The target was a copper chaperone from Bacteroidota, or possibly one domain of it: MNTENILLFKSNIKTASDKFAVERILDIHPHIEQWTVDQQDEDCILRVISPRLTHNHVIDMVRGCGYHCEELKD

The starting binder was a nanobody (VHH): QVQLVESGGGLVQAGGSLRLSCAASGFTGDIFLTAWFRRAPGKEREFVAAIFSRNGYTSYTDSVKGRFTISRDHAKNTVSLQMNSLRPEDTAVYYCATVLEDYRKPYWGQGTRVTVSA

The predicted pose of the binder on its target:
Amino acid sequence: MNTENILLFKSNIKTASDKFAVERILDIHPHIEQWTVDQQDEDCILRVISPRLTHNHVIDMVRGCGYHCEELKD
Amino acid sequence: QVQLVESGGGLVQAGGSLRLSCAASGFTGDIFLTAWFRRAPGKEREFVAAIFSRNGYTSYTDSVKGRFTISRDHAKNTVSLQMNSLRPEDTAVYYCATVLEDYRKPYWGQGTRVTVSA
Repeated sequence: MNTENILLFKSNIKTASDKFAVERILDIHPHIEQWTVDQQDEDCILRVISPRLTHNHVIDMVRGCGYHCEELKD
Repeated sequence: QVQLVESGGGLVQAGGSLRLSCAASGFTGDIFLTAWFRRAPGKEREFVAAIFSRNGYTSYTDSVKGRFTISRDHAKNTVSLQMNSLRPEDTAVYYCATVLEDYRKPYWGQGTRVTVSA
């Protein structure tokens, strides 16, 4: 599958309540095909599949929800 | 009875401005975010802009950045979309959507039509 559409982030989306908060913008965004958060990972890795969005678009939305989000390098 | 009413649509020449409003009533909880979407003739609905209640943060699709401004009037429970430097490709029905803090699904308005002529 096309790995160029996968956007990865370090976040503080740690609890079920945190996930509920961010899903309400991520689930309605028409250019997000799929997203997950690995809440077992100490960095709460957020994975977004989107052919059209940039890292900064996702960062802005997650920070708008009140959570930390930064691009995962390497 | 929850209602969202969009207003401010109309016909405008390219380069002109319009201000859309989304008035919310009947909500029993706190608003988490309000967003604008649009559907152009023959196209799928697309995201335009959002404003988040917790911190006032805003997000825009790239094609409207620098031209559109989303803002919230807390006293009137109204969200506005100021649309400047309008282009024919901005022609669409514009919908507002509001998401509450304690509810997953958005509430949608019926839409307001914007037509930008060359």

The site comprised two helical stretches of the target and their adjoining loops, spanning Ser17 to His31 and His57 to Tyr67. Numbering is sequential along each chain and follows no antibody scheme. Initially, the nanobody's CDR1 lay against target Ala21, Arg24, Ile25 and Cys65, its CDR2 covered the region around target Gly64, and its CDR3 gathered around target Arg24. Framework residues Phe37 and Phe47 met target Ile28, His29 and Pro30.

All structures and outcomes were computed rather than measured, with changes in binding reflecting how a structure prediction model rated each variant's interface. Each variant was built on and compared with the current lead, initially the starting design.

E101Y, in CDR3, greatly reduced predicted binding. Binder Glu101 had formed a salt bridge and a backbone hydrogen bond with target Arg24, whereas the tyrosine variant could not be placed reliably on the target. Removing the negative charge beside that arginine was a plausible cause, and the glutamate was retained.

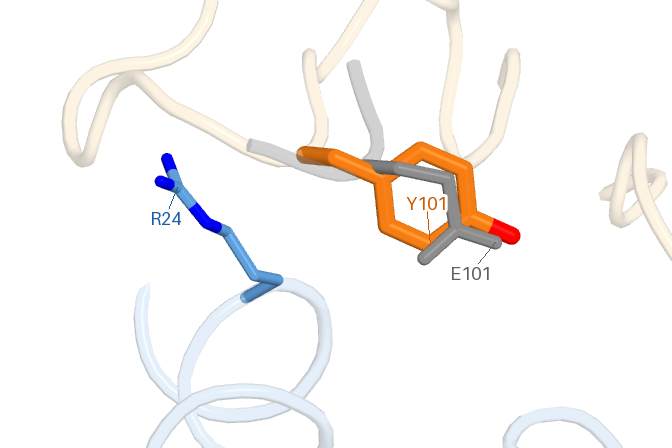
Close-up of E101Y beside target Arg24, with the old side chain in gray, the new one in orange and target residues in blue. Dashes in these pictures mark polar contacts in a single prediction; the description keeps to bonds found in a majority of the models.

With F52W, in CDR2, the modelled interaction became stronger, and this variant became the current lead. Tryptophan met the same target residues as phenylalanine (Ile25, Met61, Gly64 and Cys65), and its larger ring probably covered this mostly nonpolar patch more fully. Binder Arg54 lost a potentially repulsive approach to target Arg24, which may also have helped. Its hydrogen bond to the target Cys65 backbone disappeared too, as did the contact of binder Phe47 with target Pro30.

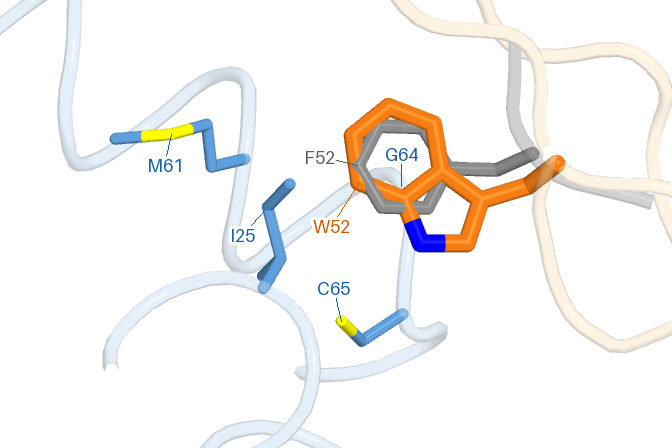
F52W shown with target Ile25, Met61, Gly64 and Cys65.

The CDR1 edit L33M reduced predicted binding and was not kept. Leucine and methionine both rested against target Ile25, so the contacts did not explain the difference. The more flexible methionine may have been costlier to hold in place.

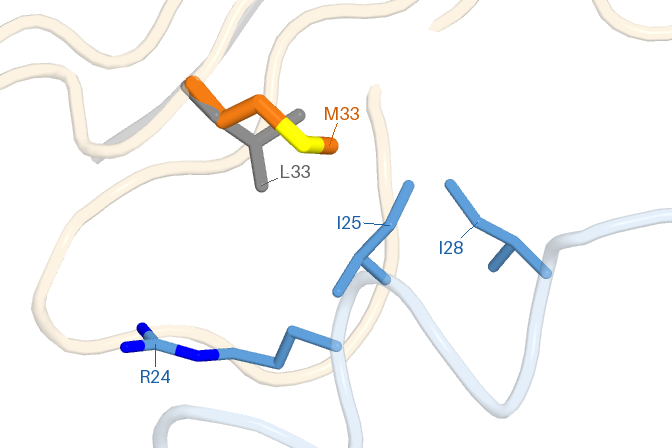
L33M shown with target Arg24, Ile25 and Ile28.

At the same position, L33F greatly improved predicted binding and was carried forward. Where leucine had reached only target Ile25, phenylalanine also contacted Arg24 and Ile28, suggesting that a broad, rigid ring could span neighbouring turns of the helix. Binder Tyr103 gained a backbone hydrogen bond to target Arg24. These gains apparently outweighed the loss of a hydrogen bond from binder Tyr57 to target Asp60 and of packing between binder Asp62 and target His57.

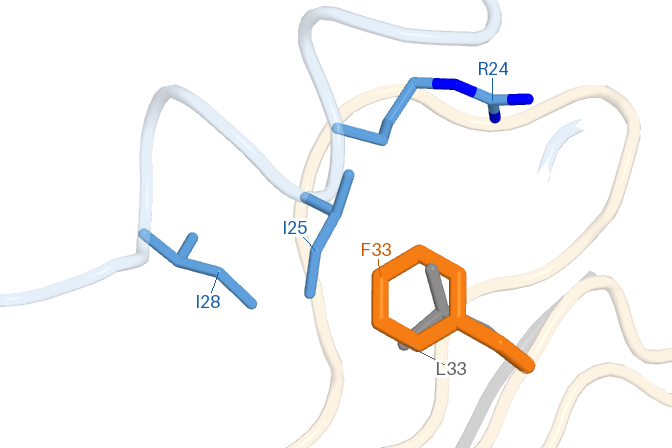
L33F shown with target Arg24, Ile25 and Ile28.

F32M, at the adjacent CDR1 position, made the modelled interaction much weaker. Binder Phe32 had lain against target Ala21, Arg24 and Cys65; methionine preserved the alanine and cysteine contacts but lost the arginine. A slender chain was probably a poor substitute for the flat aromatic surface, and phenylalanine stayed.

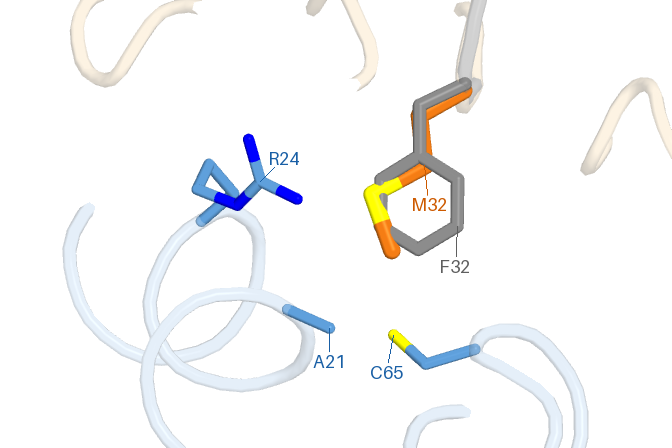
F32M shown with target Ala21, Arg24 and Cys65.

Predicted binding was essentially unchanged by Y103M in CDR3, and the edit was not adopted. Both residues hydrogen-bonded to target Arg24 through their own backbone, an interaction that appeared not to require the tyrosine ring in this lead.

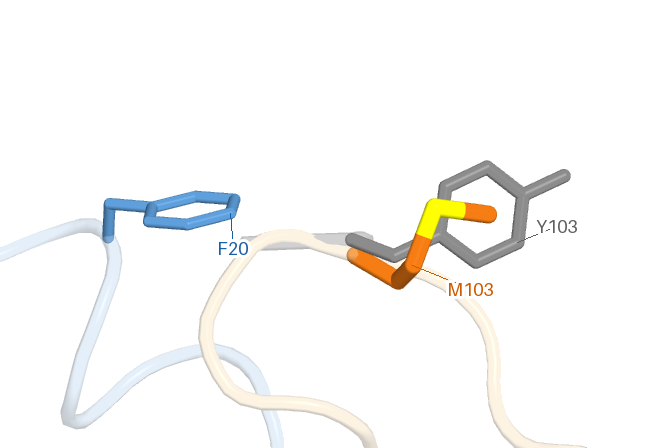
Y103M shown with target Phe20.

V99L, also in CDR3, sharply reduced predicted binding. Leucine touched target Arg24 just as valine had, and binder Tyr57 and Asp62 even regained their respective contacts with target Asp60 and His57. The contacts therefore gave no clear reason for the decline, although the longer side chain may have crowded the loop near the arginine.

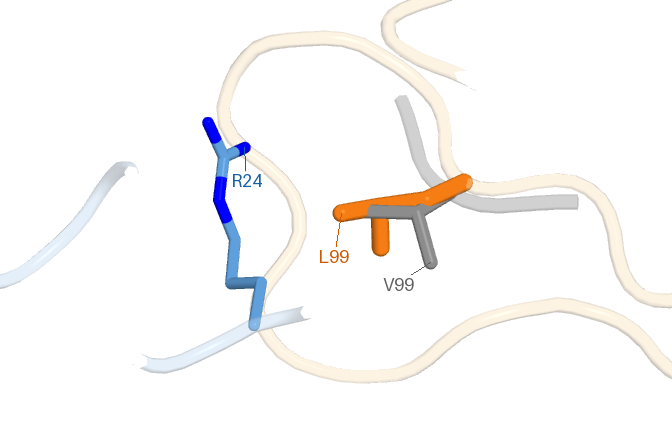
V99L shown with target Arg24.

Shortening the same residue with V99A left the modelled interaction about as strong as before. Alanine made no persistent target contact, while binder Asp62 gained packing against target His57 and binder Trp108 against target Ile28. Valine's contact with target Arg24 thus seemed dispensable or compensated for, and the position tolerated a smaller residue better than a larger one. The current lead kept valine.

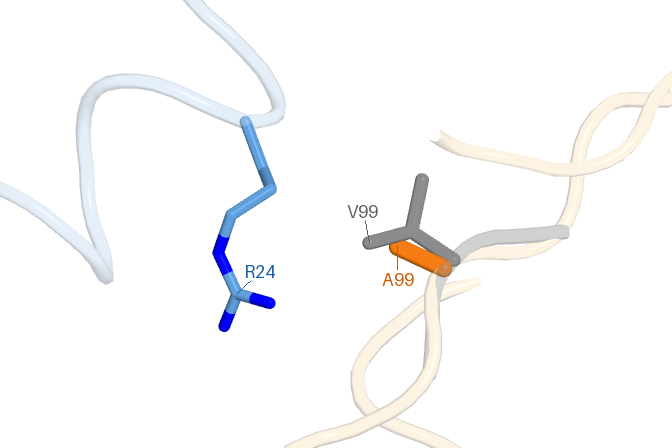
V99A shown with target Arg24.

After S59R in CDR2, the modelled interaction was much weaker. Serine had only grazed target Asp60 and Met61, whereas arginine lay against Asp60 and formed a salt bridge with it. However, binder Tyr103 lost its backbone hydrogen bond to target Arg24. Accommodating the long side chain may have shifted the binder at a cost the new charge pair could not repay, and the edit was discarded.

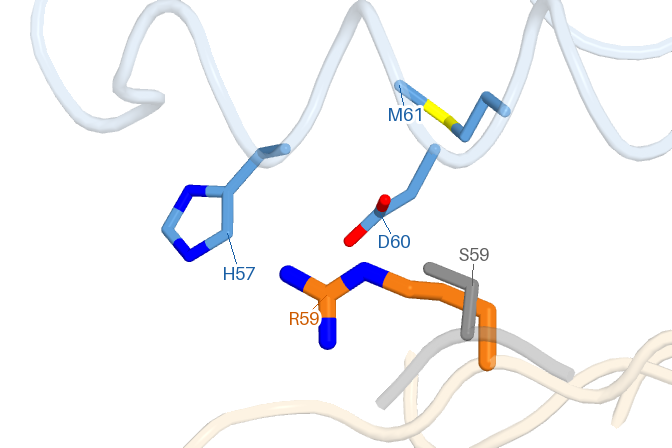
S59R shown with target His57, Asp60 and Met61.

K105G, in CDR3, improved predicted binding and joined F52W and L33F in the current lead. Lysine had made no lasting target contact, but the glycine backbone hydrogen-bonded to target Arg24. Binder Tyr103 also settled against target Phe20 and Ala21, and framework Arg45 gained a hydrogen bond to the target Ile28 backbone. In exchange, target Arg24 lost its packing with binder Phe32 and its bonds to the backbones of binder Leu100 and Glu101. Glycine allows backbone angles that other residues disfavor, which probably let the loop seat differently.

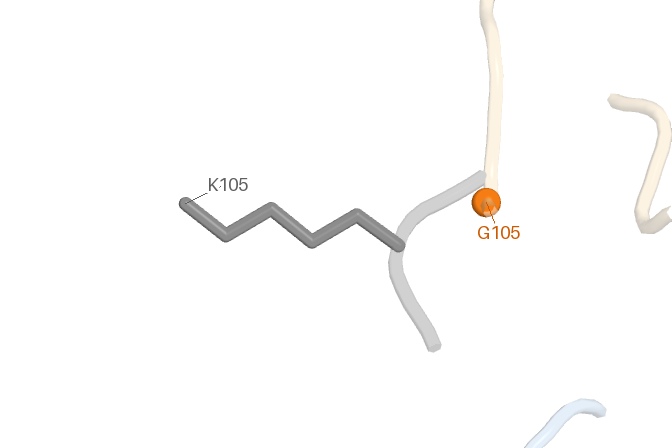
Close-up of K105G, with no target residue near enough to be drawn.

The CDR2 edit T58V made no appreciable difference to predicted binding and was not retained. Threonine had brushed target Asp60, while the similarly sized valine had no consistent target contact, and binder Pro106 lost its packing against target Ile28. The threonine hydroxyl appeared to contribute little.

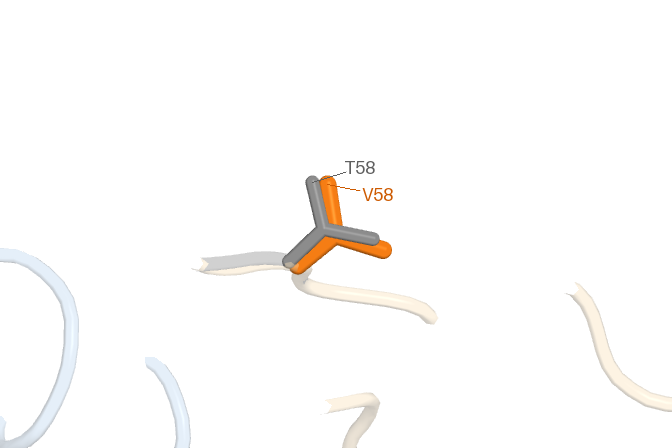
Close-up of T58V, with no target residue within drawing range.

G105R weakened the modelled interaction, so glycine stayed. The new arginine found no stable partner on the target, and the position lost its backbone bond to target Arg24. The contacts that binder Arg45 and Tyr103 had gained with glycine vanished, while binder Phe32, Leu100 and Glu101 resumed their earlier ones with target Arg24. This reversal supported the idea that the loop arrangement depended on glycine.

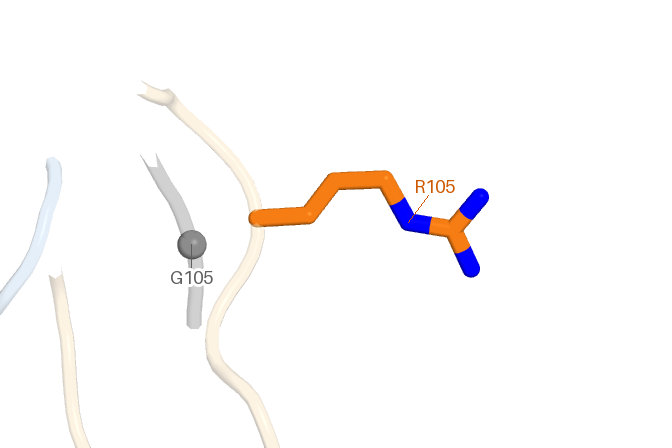
Close-up of G105R, with no target residue close enough to appear.

With Y57S in CDR2, predicted binding stayed about the same. Binder Tyr57 had rested on target Arg63 and Gly64, whereas serine only skimmed Gly64. The ring's packing therefore seemed to add little, although tyrosine remained in the current lead.

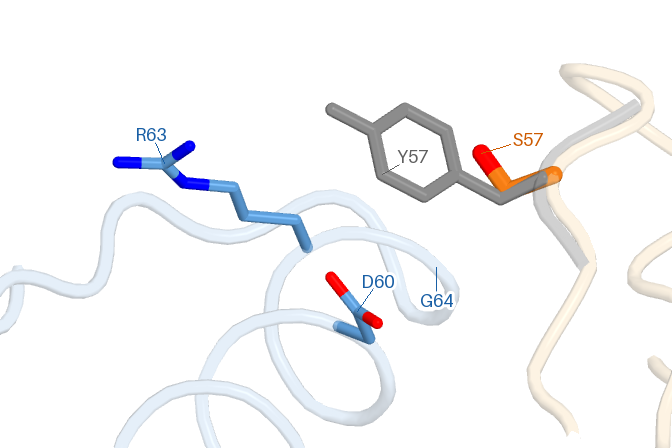
Y57S shown with target Asp60, Arg63 and Gly64.

Y57R likewise left the modelled interaction essentially unaltered. Arginine preserved the packing against target Arg63 and Gly64, but formed no salt bridge with nearby Asp60. A positive charge here brought no evident net benefit or penalty, and the edit was not kept.

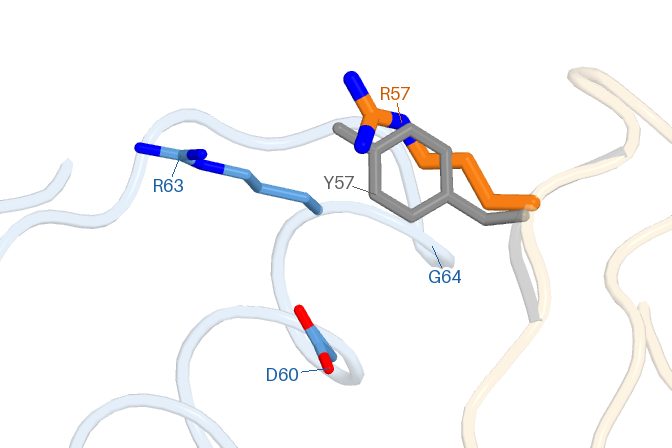
Y57R shown with target Asp60, Arg63 and Gly64.

Y103V, in CDR3, caused a large drop in predicted binding. Tyrosine had by now spread across target Phe20, Ala21 and Arg24, of which valine reached only Phe20. Hydrogen bonds from binder Asn55 to the target Arg63 backbone and from the binder Gly105 backbone to target Arg24 were also lost. The short, branched valine probably could not support the loop's arrangement. Methionine had been tolerated here, but it is longer and was tested before K105G, so either shape or context could explain the contrast.

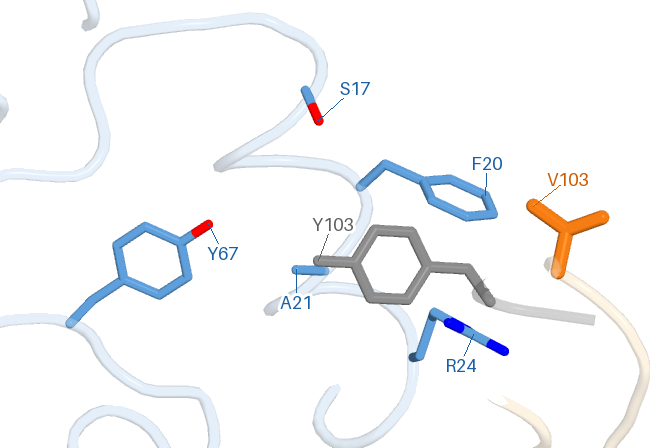
Y103V shown with target Ser17, Phe20, Ala21, Arg24 and Tyr67.

For Y57H, predicted binding was comparable to that of the current lead, which was retained. Histidine kept tyrosine's contact with target Gly64, gave up that with Arg63 and added a hydrogen bond to the target Asp60 backbone. Together with serine and arginine, it suggested that binder position 57 accepted varied chemistry.

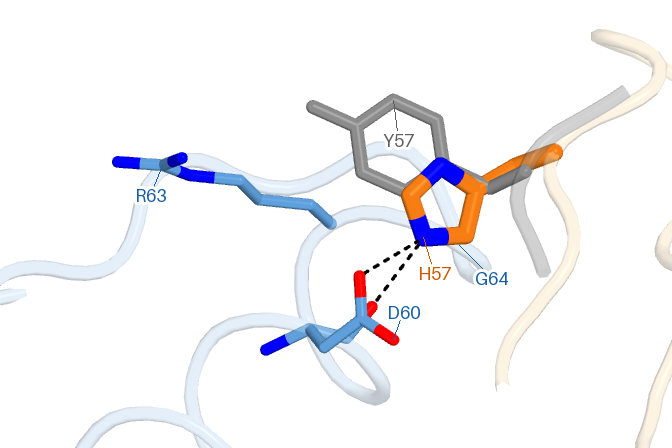
Y57H shown with target Asp60, Arg63 and Gly64.

W52M made the modelled interaction far weaker. Binder Trp52 had bridged target Ile25, Met61, Gly64 and Cys65, but the methionine variant yielded no dependable arrangement from which to read contacts. Given the ranking of tryptophan above phenylalanine, this patch appeared to favor a broad aromatic surface over hydrophobicity alone.

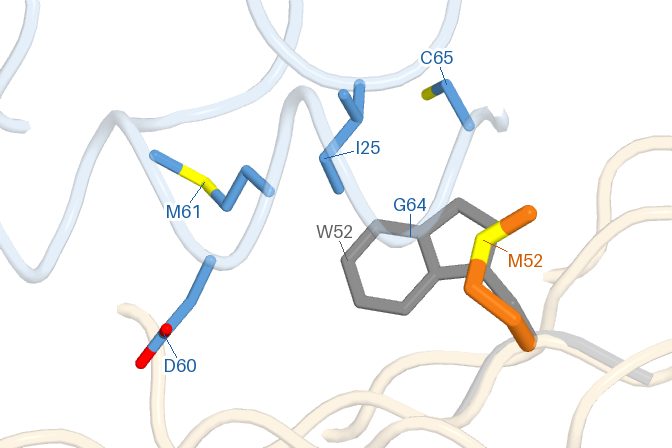
W52M laid onto the earlier design's pose, with target Ile25, Asp60, Met61, Gly64 and Cys65.

The CDR1 edit F33P severely reduced predicted binding. Phenylalanine had covered target Arg24, Ile25 and Ile28, whereas with proline the binder's placement became uncertain. Proline removes the aromatic ring, restricts the backbone and lacks an amide hydrogen, any of which could have contributed.

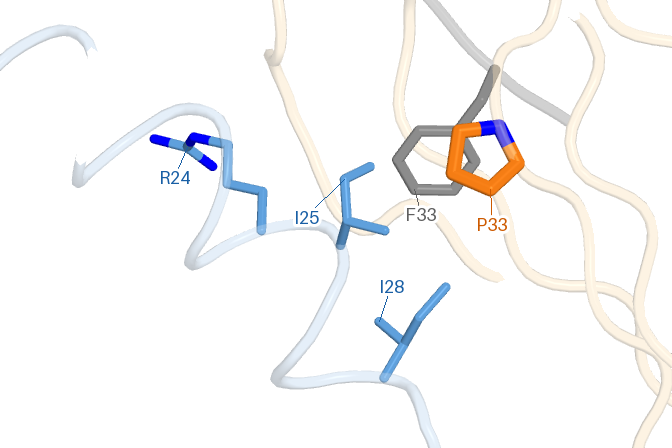
F33P shown with target Arg24, Ile25 and Ile28.

The best design overall combined L33F, F52W and K105G. Its interface was modelled with confidence, and its predicted binding was greatly improved over the start.

Its sequence was: QVQLVESGGGLVQAGGSLRLSCAASGFTGDIFFTAWFRRAPGKEREFVAAIWSRNGYTSYTDSVKGRFTISRDHAKNTVSLQMNSLRPEDTAVYYCATVLEDYRGPYWGQGTRVTVSA

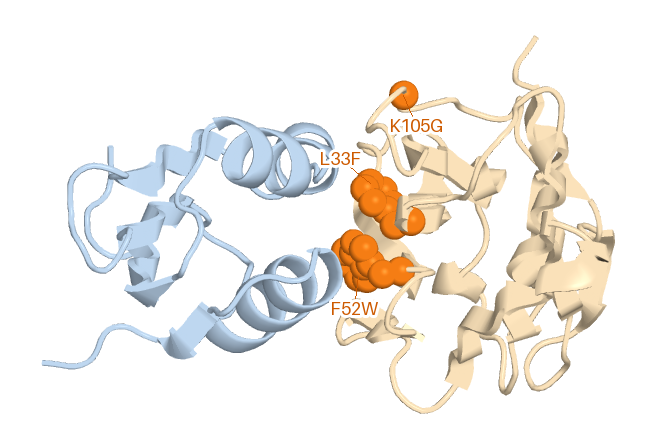
The whole final complex, with the target in pale blue, the binder in pale orange and the side chains that differ from the start as orange spheres.

Overall, the predictions favored aromatic side chains against this target's helices: binder Phe32 on target Ala21 and Cys65, binder Phe33 across target Arg24, Ile25 and Ile28, and binder Trp52 over target Ile25, Met61, Gly64 and Cys65. In CDR3 they favored Gly105, whose backbone engaged target Arg24, accompanied by Tyr103 against target Phe20, Ala21 and Arg24. Glutamate was strongly preferred to tyrosine at binder position 101, though this was tested only in the starting design. Binder Phe37, Arg45, Phe47, Asn55, Asp62 and Pro106 completed the interface but were never varied, while positions 57 and 58 tolerated the replacements tried.

The predictions argued against methionine at binder positions 32, 33 and 52, proline at 33, valine at 103 and long basic side chains at 105. They also favored keeping positions 59 and 99 small, with serine at the former and valine or alanine at the latter: arginine at 59 and leucine at 99 each greatly reduced predicted binding even though new contacts appeared.